# Designing a nanobody against a Chloroflexota DUF4404 family protein

Target, the DUF4404 family protein (possibly a single domain of it): MADYKTLLQQLEGDLSKLAAASLDEDSRELVEGMREDIQDVLSSEAVPGFFSQRLSFFAMEFEADHPQLTALANQVINALSNMGI

Starting nanobody, numbered sequentially along the chain: QVQLQESGGGLVQAGGSLRLSCAASGRTFLLFAVGWFRQAPGKEREFVATVFSLNDVTVYADFVKGRFTLSRDNAKNMVYLQMNSLKPEDTAVYYCGARHSTAGAREPEKYRYWGQGTQVTVSS

All structures and outcomes here were computed predictions, not assay results.

## Candidate 1

When Phe29→Arg in the binder's CDR1 and Ser101→Gly and Ala103→Ile in CDR3 were modeled, the complex was destabilized. Neither this candidate nor the starting sequence docked convincingly, so no contacts could explain the difference. The starting sequence remained the parent.

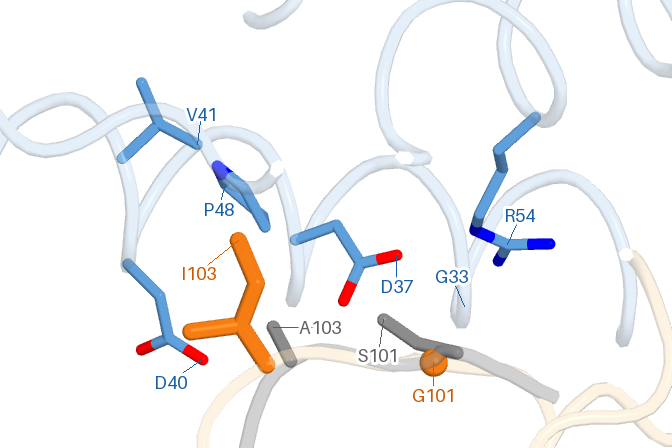
Ala103→Ile and Ser101→Gly near target Asp37, Asp40 and Arg54, with the old binder laid onto the new pose (old side chains gray, new ones orange, target residues blue). In every panel, a dashed line is a polar contact in that particular model; some don't hold up in repeat predictions, and the text doesn't count them.

## Candidate 2

What Phe32→Leu (CDR1), Phe52→Trp (CDR2) and Thr102→Ile (CDR3) did, basically, was boost predicted binding. A credible pose emerged, with Trp52 against target Phe50. Ile102 rested on target Asp37, Phe50 and Arg54, and its backbone hydrogen-bonded to Asp37. Leu32 made no lasting contact.

Added nonpolar surface plausibly suited the aromatic Phe50, though no replacement could be credited individually. All three were carried forward.

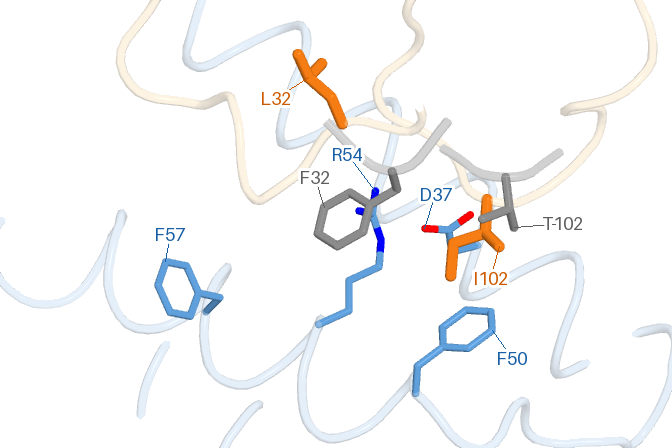
Thr102→Ile and Phe32→Leu, with target Asp37, Phe50, Arg54 and Phe57.

## Candidate 3

In terms of binding, Phe29→His (CDR1) and Gly104→Asn (CDR3) presumably made the binder superior to the parent sequence. Neither old residue had touched the target consistently. His29 only grazed target Asp26 and Phe57, and Asn104 only brushed Asp40.

More changed around them. Binder Arg27 switched its salt bridge from target Glu61 to Asp26, and binder Leu30 settled against target Asp26 and Leu30. Binder Gln1 lost a backbone hydrogen bond to Asp26, and Thr28 left target Leu30. The benefit may have come from this reseating of CDR1. Both replacements were kept.

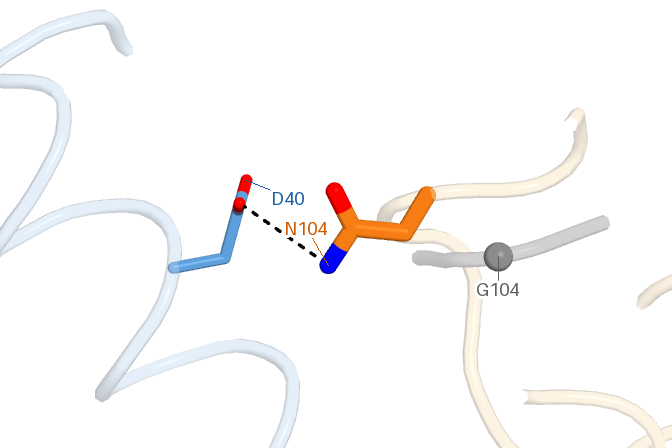
Gly104→Asn beside target Asp40.

## Candidate 4

The short version for Ser101→Arg and Ile102→Gly in CDR3: likely much worse binding. No reliable pose remained. Ser101 had sat against target Gly33 and hydrogen-bonded to Glu36. Arginine may have been too large there despite its complementary charge, while glycine removed the side chain that had covered target Phe50 and Arg54.

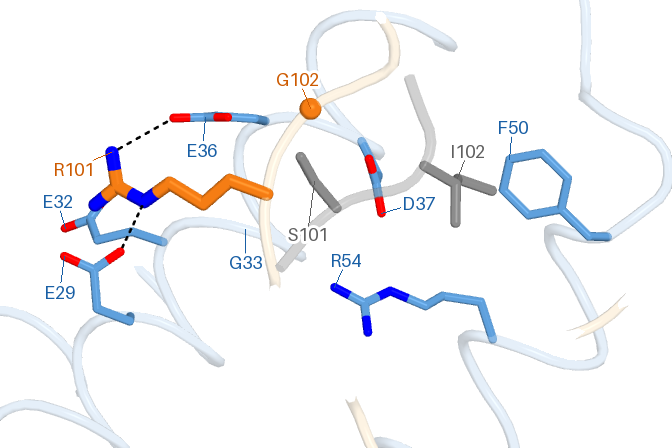
Ser101→Arg and Ile102→Gly, with target Gly33, Glu36, Asp37, Phe50 and Arg54.

## Candidate 5

When Leu54→Phe and Asn55→Asp (CDR2) were modeled with Arg99→Gly (CDR3), the complex was strongly destabilized and its pose became uncertain. Leu54 had leaned on target Arg54 and Phe57, and Asn55 on Phe50, while Arg99 had formed a salt bridge with Glu36. Losing that bridge, adding bulk or putting a charge beside an aromatic ring could each have hurt.

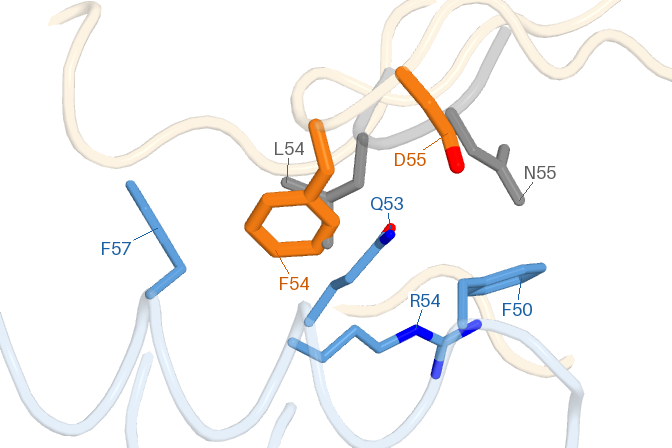
Leu54→Phe and Asn55→Asp, with target Phe50, Gln53, Arg54 and Phe57.

## Candidate 6

What Leu54→Val and Ala103→Leu did was sharply reduce predicted binding, leaving no trustworthy pose. Ala103 had nestled against target Asp37 and Asp40, with a backbone hydrogen bond to Asp37. Leucine may have crowded those acids, and the shorter valine may have fallen short of target Phe57.

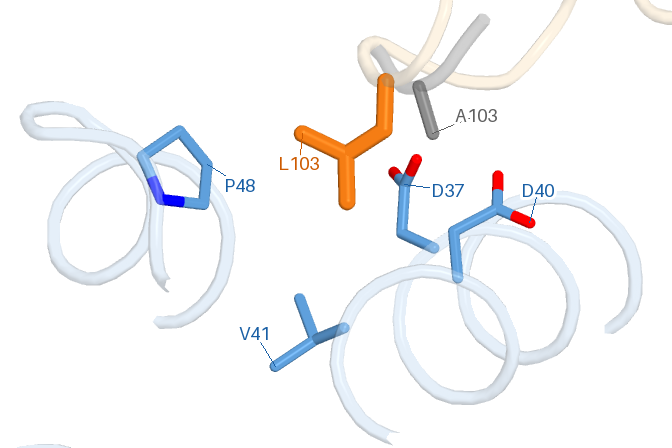
Ala103→Leu, with target Asp37, Asp40, Val41 and Pro48.

## Candidate 7

For binding, Ala103→Ser alone presumably made the binder inferior to the parent sequence. Serine kept the backbone bond and added hydrogen bonds to target Asp37 and Asp40, but no longer packed against Asp37. Burying a hydroxyl means stripping away its water, and the new bonds perhaps did not repay that cost.

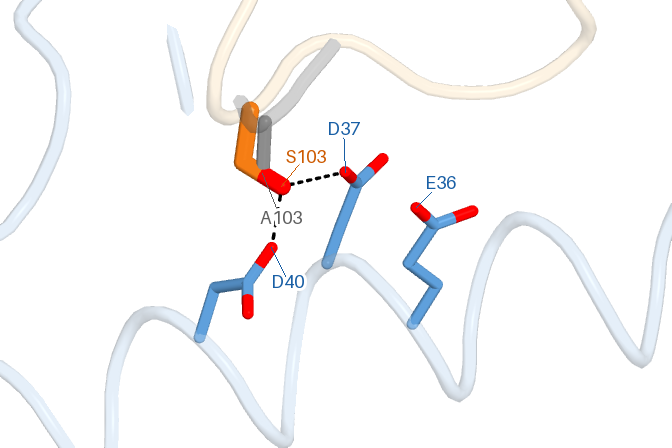
Ala103→Ser, with target Glu36, Asp37 and Asp40.

## Candidate 8

The short version for Leu32→Ser and Ser101→Ile: likely worse binding. In the parent sequence, Leu32 had come to rest on target Arg54 and Phe57, whereas serine hardly reached Arg54. Ile101 touched target Gly33, Glu36 and Asp37 but could not supply serine's hydrogen bond.

Binder Arg99 lost its bridge to Glu36, and packing by binder Leu30 and Ala103 loosened. New polar contacts from binder Gln1, Arg27 and Leu30 apparently did not compensate.

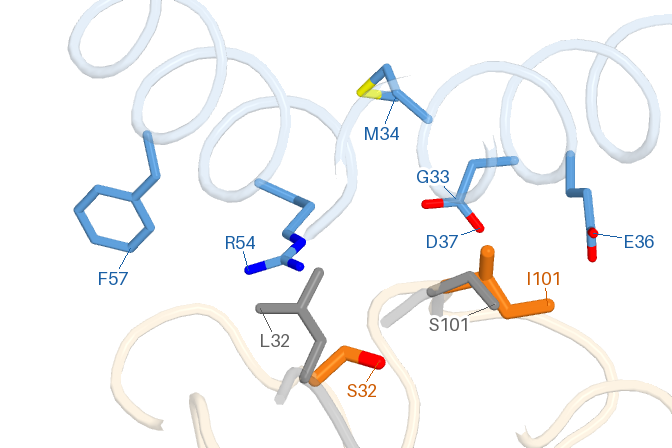
Ser101→Ile and Leu32→Ser, with target Gly33, Glu36, Asp37, Arg54 and Phe57.

## Candidate 9

When Ser101→Thr was modeled alone, the complex was strongly destabilized. Threonine lay against target Gly33, Glu36 and Asp37, yet its hydroxyl did not keep the bond to Glu36. Binder Arg99 lost its salt bridge, and Ala103 lost its backbone bond and packing with target Asp37.

The extra methyl probably nudged CDR3 away from its polar partners. The contacts did not fully explain why this fared worse than the bulkier isoleucine candidate.

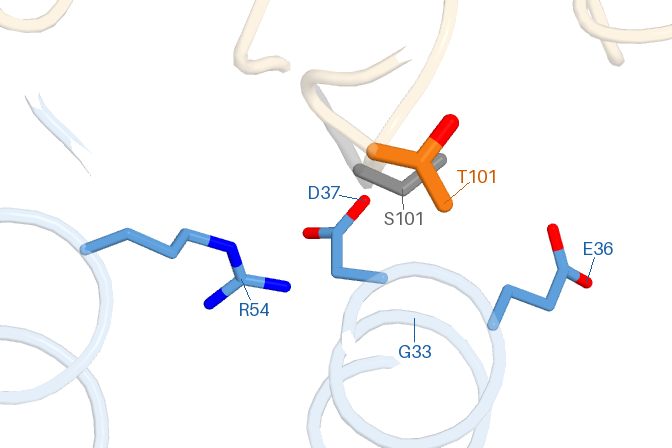
Ser101→Thr, with target Gly33, Glu36, Asp37 and Arg54.

## Candidate 10

What Asn55→Phe and Ile102→Leu did was greatly weaken predicted binding, and no dependable pose was found. Both original residues had touched target Phe50. Phenylalanine may have overfilled that space, or leucine's different branching may have fitted poorly among target Asp37, Phe50 and Arg54.

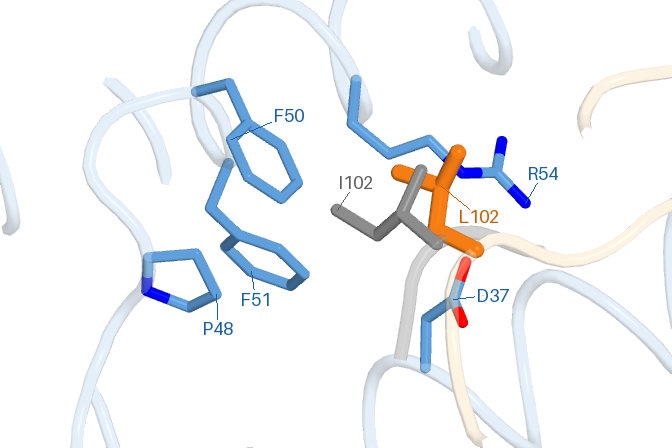
Ile102→Leu, with target Asp37, Pro48, Phe50, Phe51 and Arg54.

## Candidate 11

In binding terms, Leu54→Ile with Ser101→Thr presumably left the binder far inferior to the parent sequence. It no longer docked convincingly. Threonine had already been damaging alone, so this said little about whether isoleucine could take over leucine's contacts with target Arg54 and Phe57.

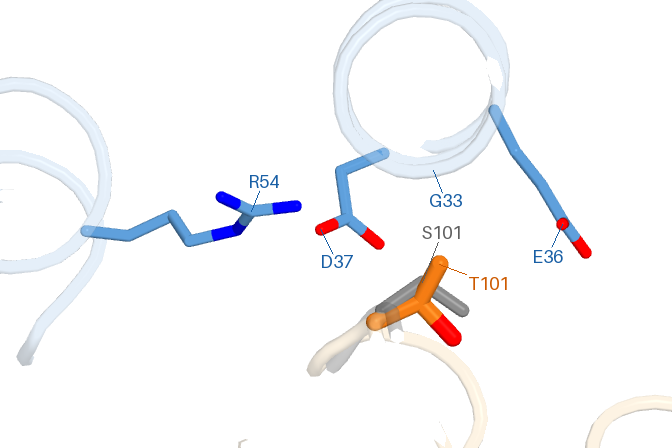
Ser101→Thr, shown with target Gly33, Glu36, Asp37 and Arg54.

## Candidate 12

The short version for Ser101→Glu, Ala103→Lys and Arg112→Lys, all in CDR3: likely far worse binding, without a credible pose. Glutamate would have brought negative charge up against target Glu36 and Asp37, and lysine may have been too long for alanine's spot. Arg112 had formed a salt bridge with target Glu29, a role lysine could in principle fill.

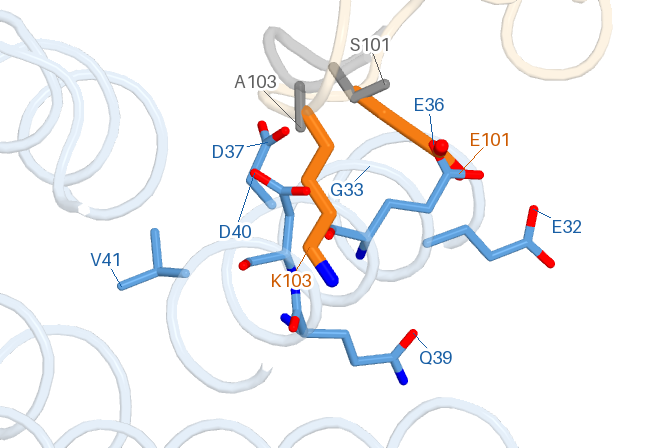
Ala103→Lys and Ser101→Glu near target Glu36, Asp37 and Asp40, with the variant laid onto the earlier design's pose.

## Candidate 13

When Arg112→Lys was modeled by itself, the complex was stabilized. Lysine preserved both the packing and the salt bridge with target Glu29, and binder Leu54 gained a backbone hydrogen bond to target Gln53. The unchanged local contacts did not explain the gain, but the result suggested that the other replacements had sunk the previous candidate. This became the parent sequence.

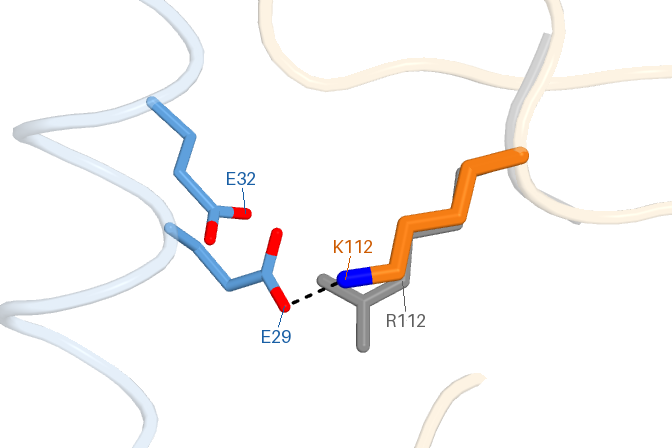
Arg112→Lys, with target Glu29 and Glu32.

## Candidate 14

What Ala105→Pro in CDR3 did, basically, was reduce predicted binding. Neither residue held a contact with the target, so proline probably acted by constraining the loop. Binder Lys110 gained salt bridges to target Glu36 and Asp40, but binder Leu30 stopped packing against target Phe57, as did Ile102 against Asp37.

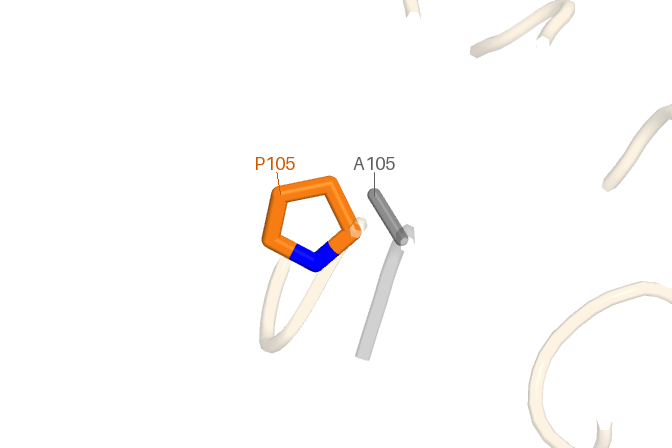
Ala105→Pro, with no target residue close enough to be drawn.

## Candidate 15

For binding, Leu32→Phe, Ser101→Glu and Asn104→Trp presumably made the binder far inferior to the parent sequence. The pose could no longer be trusted. Ser101 and Asn104 had both hydrogen-bonded to target Glu36 in the parent. Glutamate would likely repel that residue, while the aromatic rings may have crowded it and the Arg54/Phe57 patch under binder Leu32.

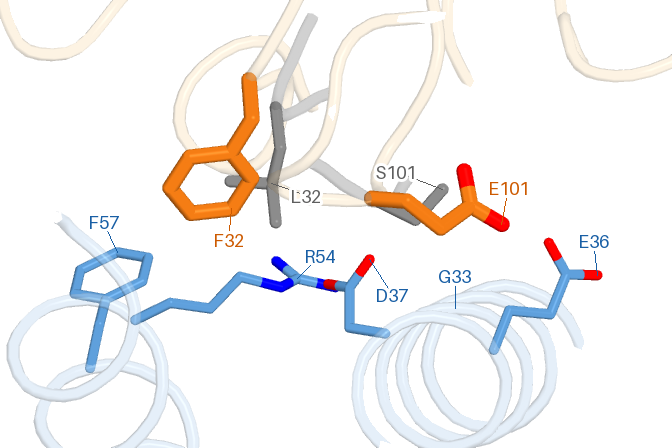
Ser101→Glu and Leu32→Phe, with target Gly33, Glu36, Asp37, Arg54 and Phe57.

## Candidate 16

The short version for Leu30→Ser (CDR1) and Arg99→Lys (CDR3): likely much better binding. Binder Leu30 had touched target Asp26, Leu30, Phe57 and Glu61, while serine touched only Phe57. Lys99 kept the salt bridge to target Glu36, and Lys112 lost its contacts with Glu29.

The thinner contacts did not explain the gain. A small polar residue may have sat more comfortably near those acids, or lysine may have fitted Glu36 better. Both replacements were kept.

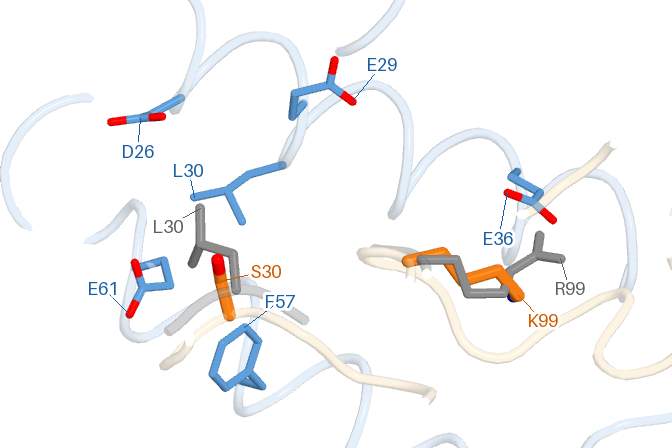
Leu30→Ser and Arg99→Lys, with target Asp26, Glu29, Leu30, Glu36, Phe57 and Glu61.

## What the predictions favored

Candidate 16 was the best overall, with a confidently modeled interface and far better predicted binding than the start. It carried Phe29→His, Leu30→Ser, Phe32→Leu, Phe52→Trp, Arg99→Lys, Thr102→Ile, Gly104→Asn and Arg112→Lys.

Final sequence: QVQLQESGGGLVQAGGSLRLSCAASGRTHSLLAVGWFRQAPGKEREFVATVWSLNDVTVYADFVKGRFTLSRDNAKNMVYLQMNSLKPEDTAVYYCGAKHSIANAREPEKYKYWGQGTQVTVSS

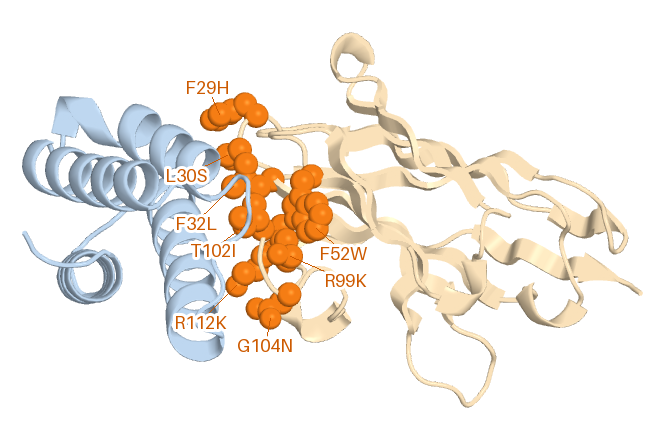
The final complex, with the target pale blue, the binder pale orange and side chains that differ from the start as orange spheres.

Along the target's acidic helix, the predictions favored positive charges on binder Arg27 and Lys99, facing Asp26 and Glu36. Binder Ser101 and Asn104 also hydrogen-bonded to Glu36, and the backbone of Ile102 and Ala103 held Asp37. Small side chains did best here, specifically serine at 101 and alanine at 103.

Around target Phe50, Arg54 and Phe57, the predictions favored nonpolar cover from binder Leu32, Trp52, Leu54 and Ile102. Asn55 and Ser30 added polar side chains at this patch, and His100 bonded to Arg54 through the backbone. Most of these preferences rested on contacts and combined replacements.

The predictions argued against branching or added bulk at binder position 101, a hydroxyl at 103, proline at 105 and, less directly, negative charge facing the acidic helix. Extra hydrogen bonds or salt bridges were not worth having when they disturbed the close fit of CDR3 against target Glu36 and Asp37.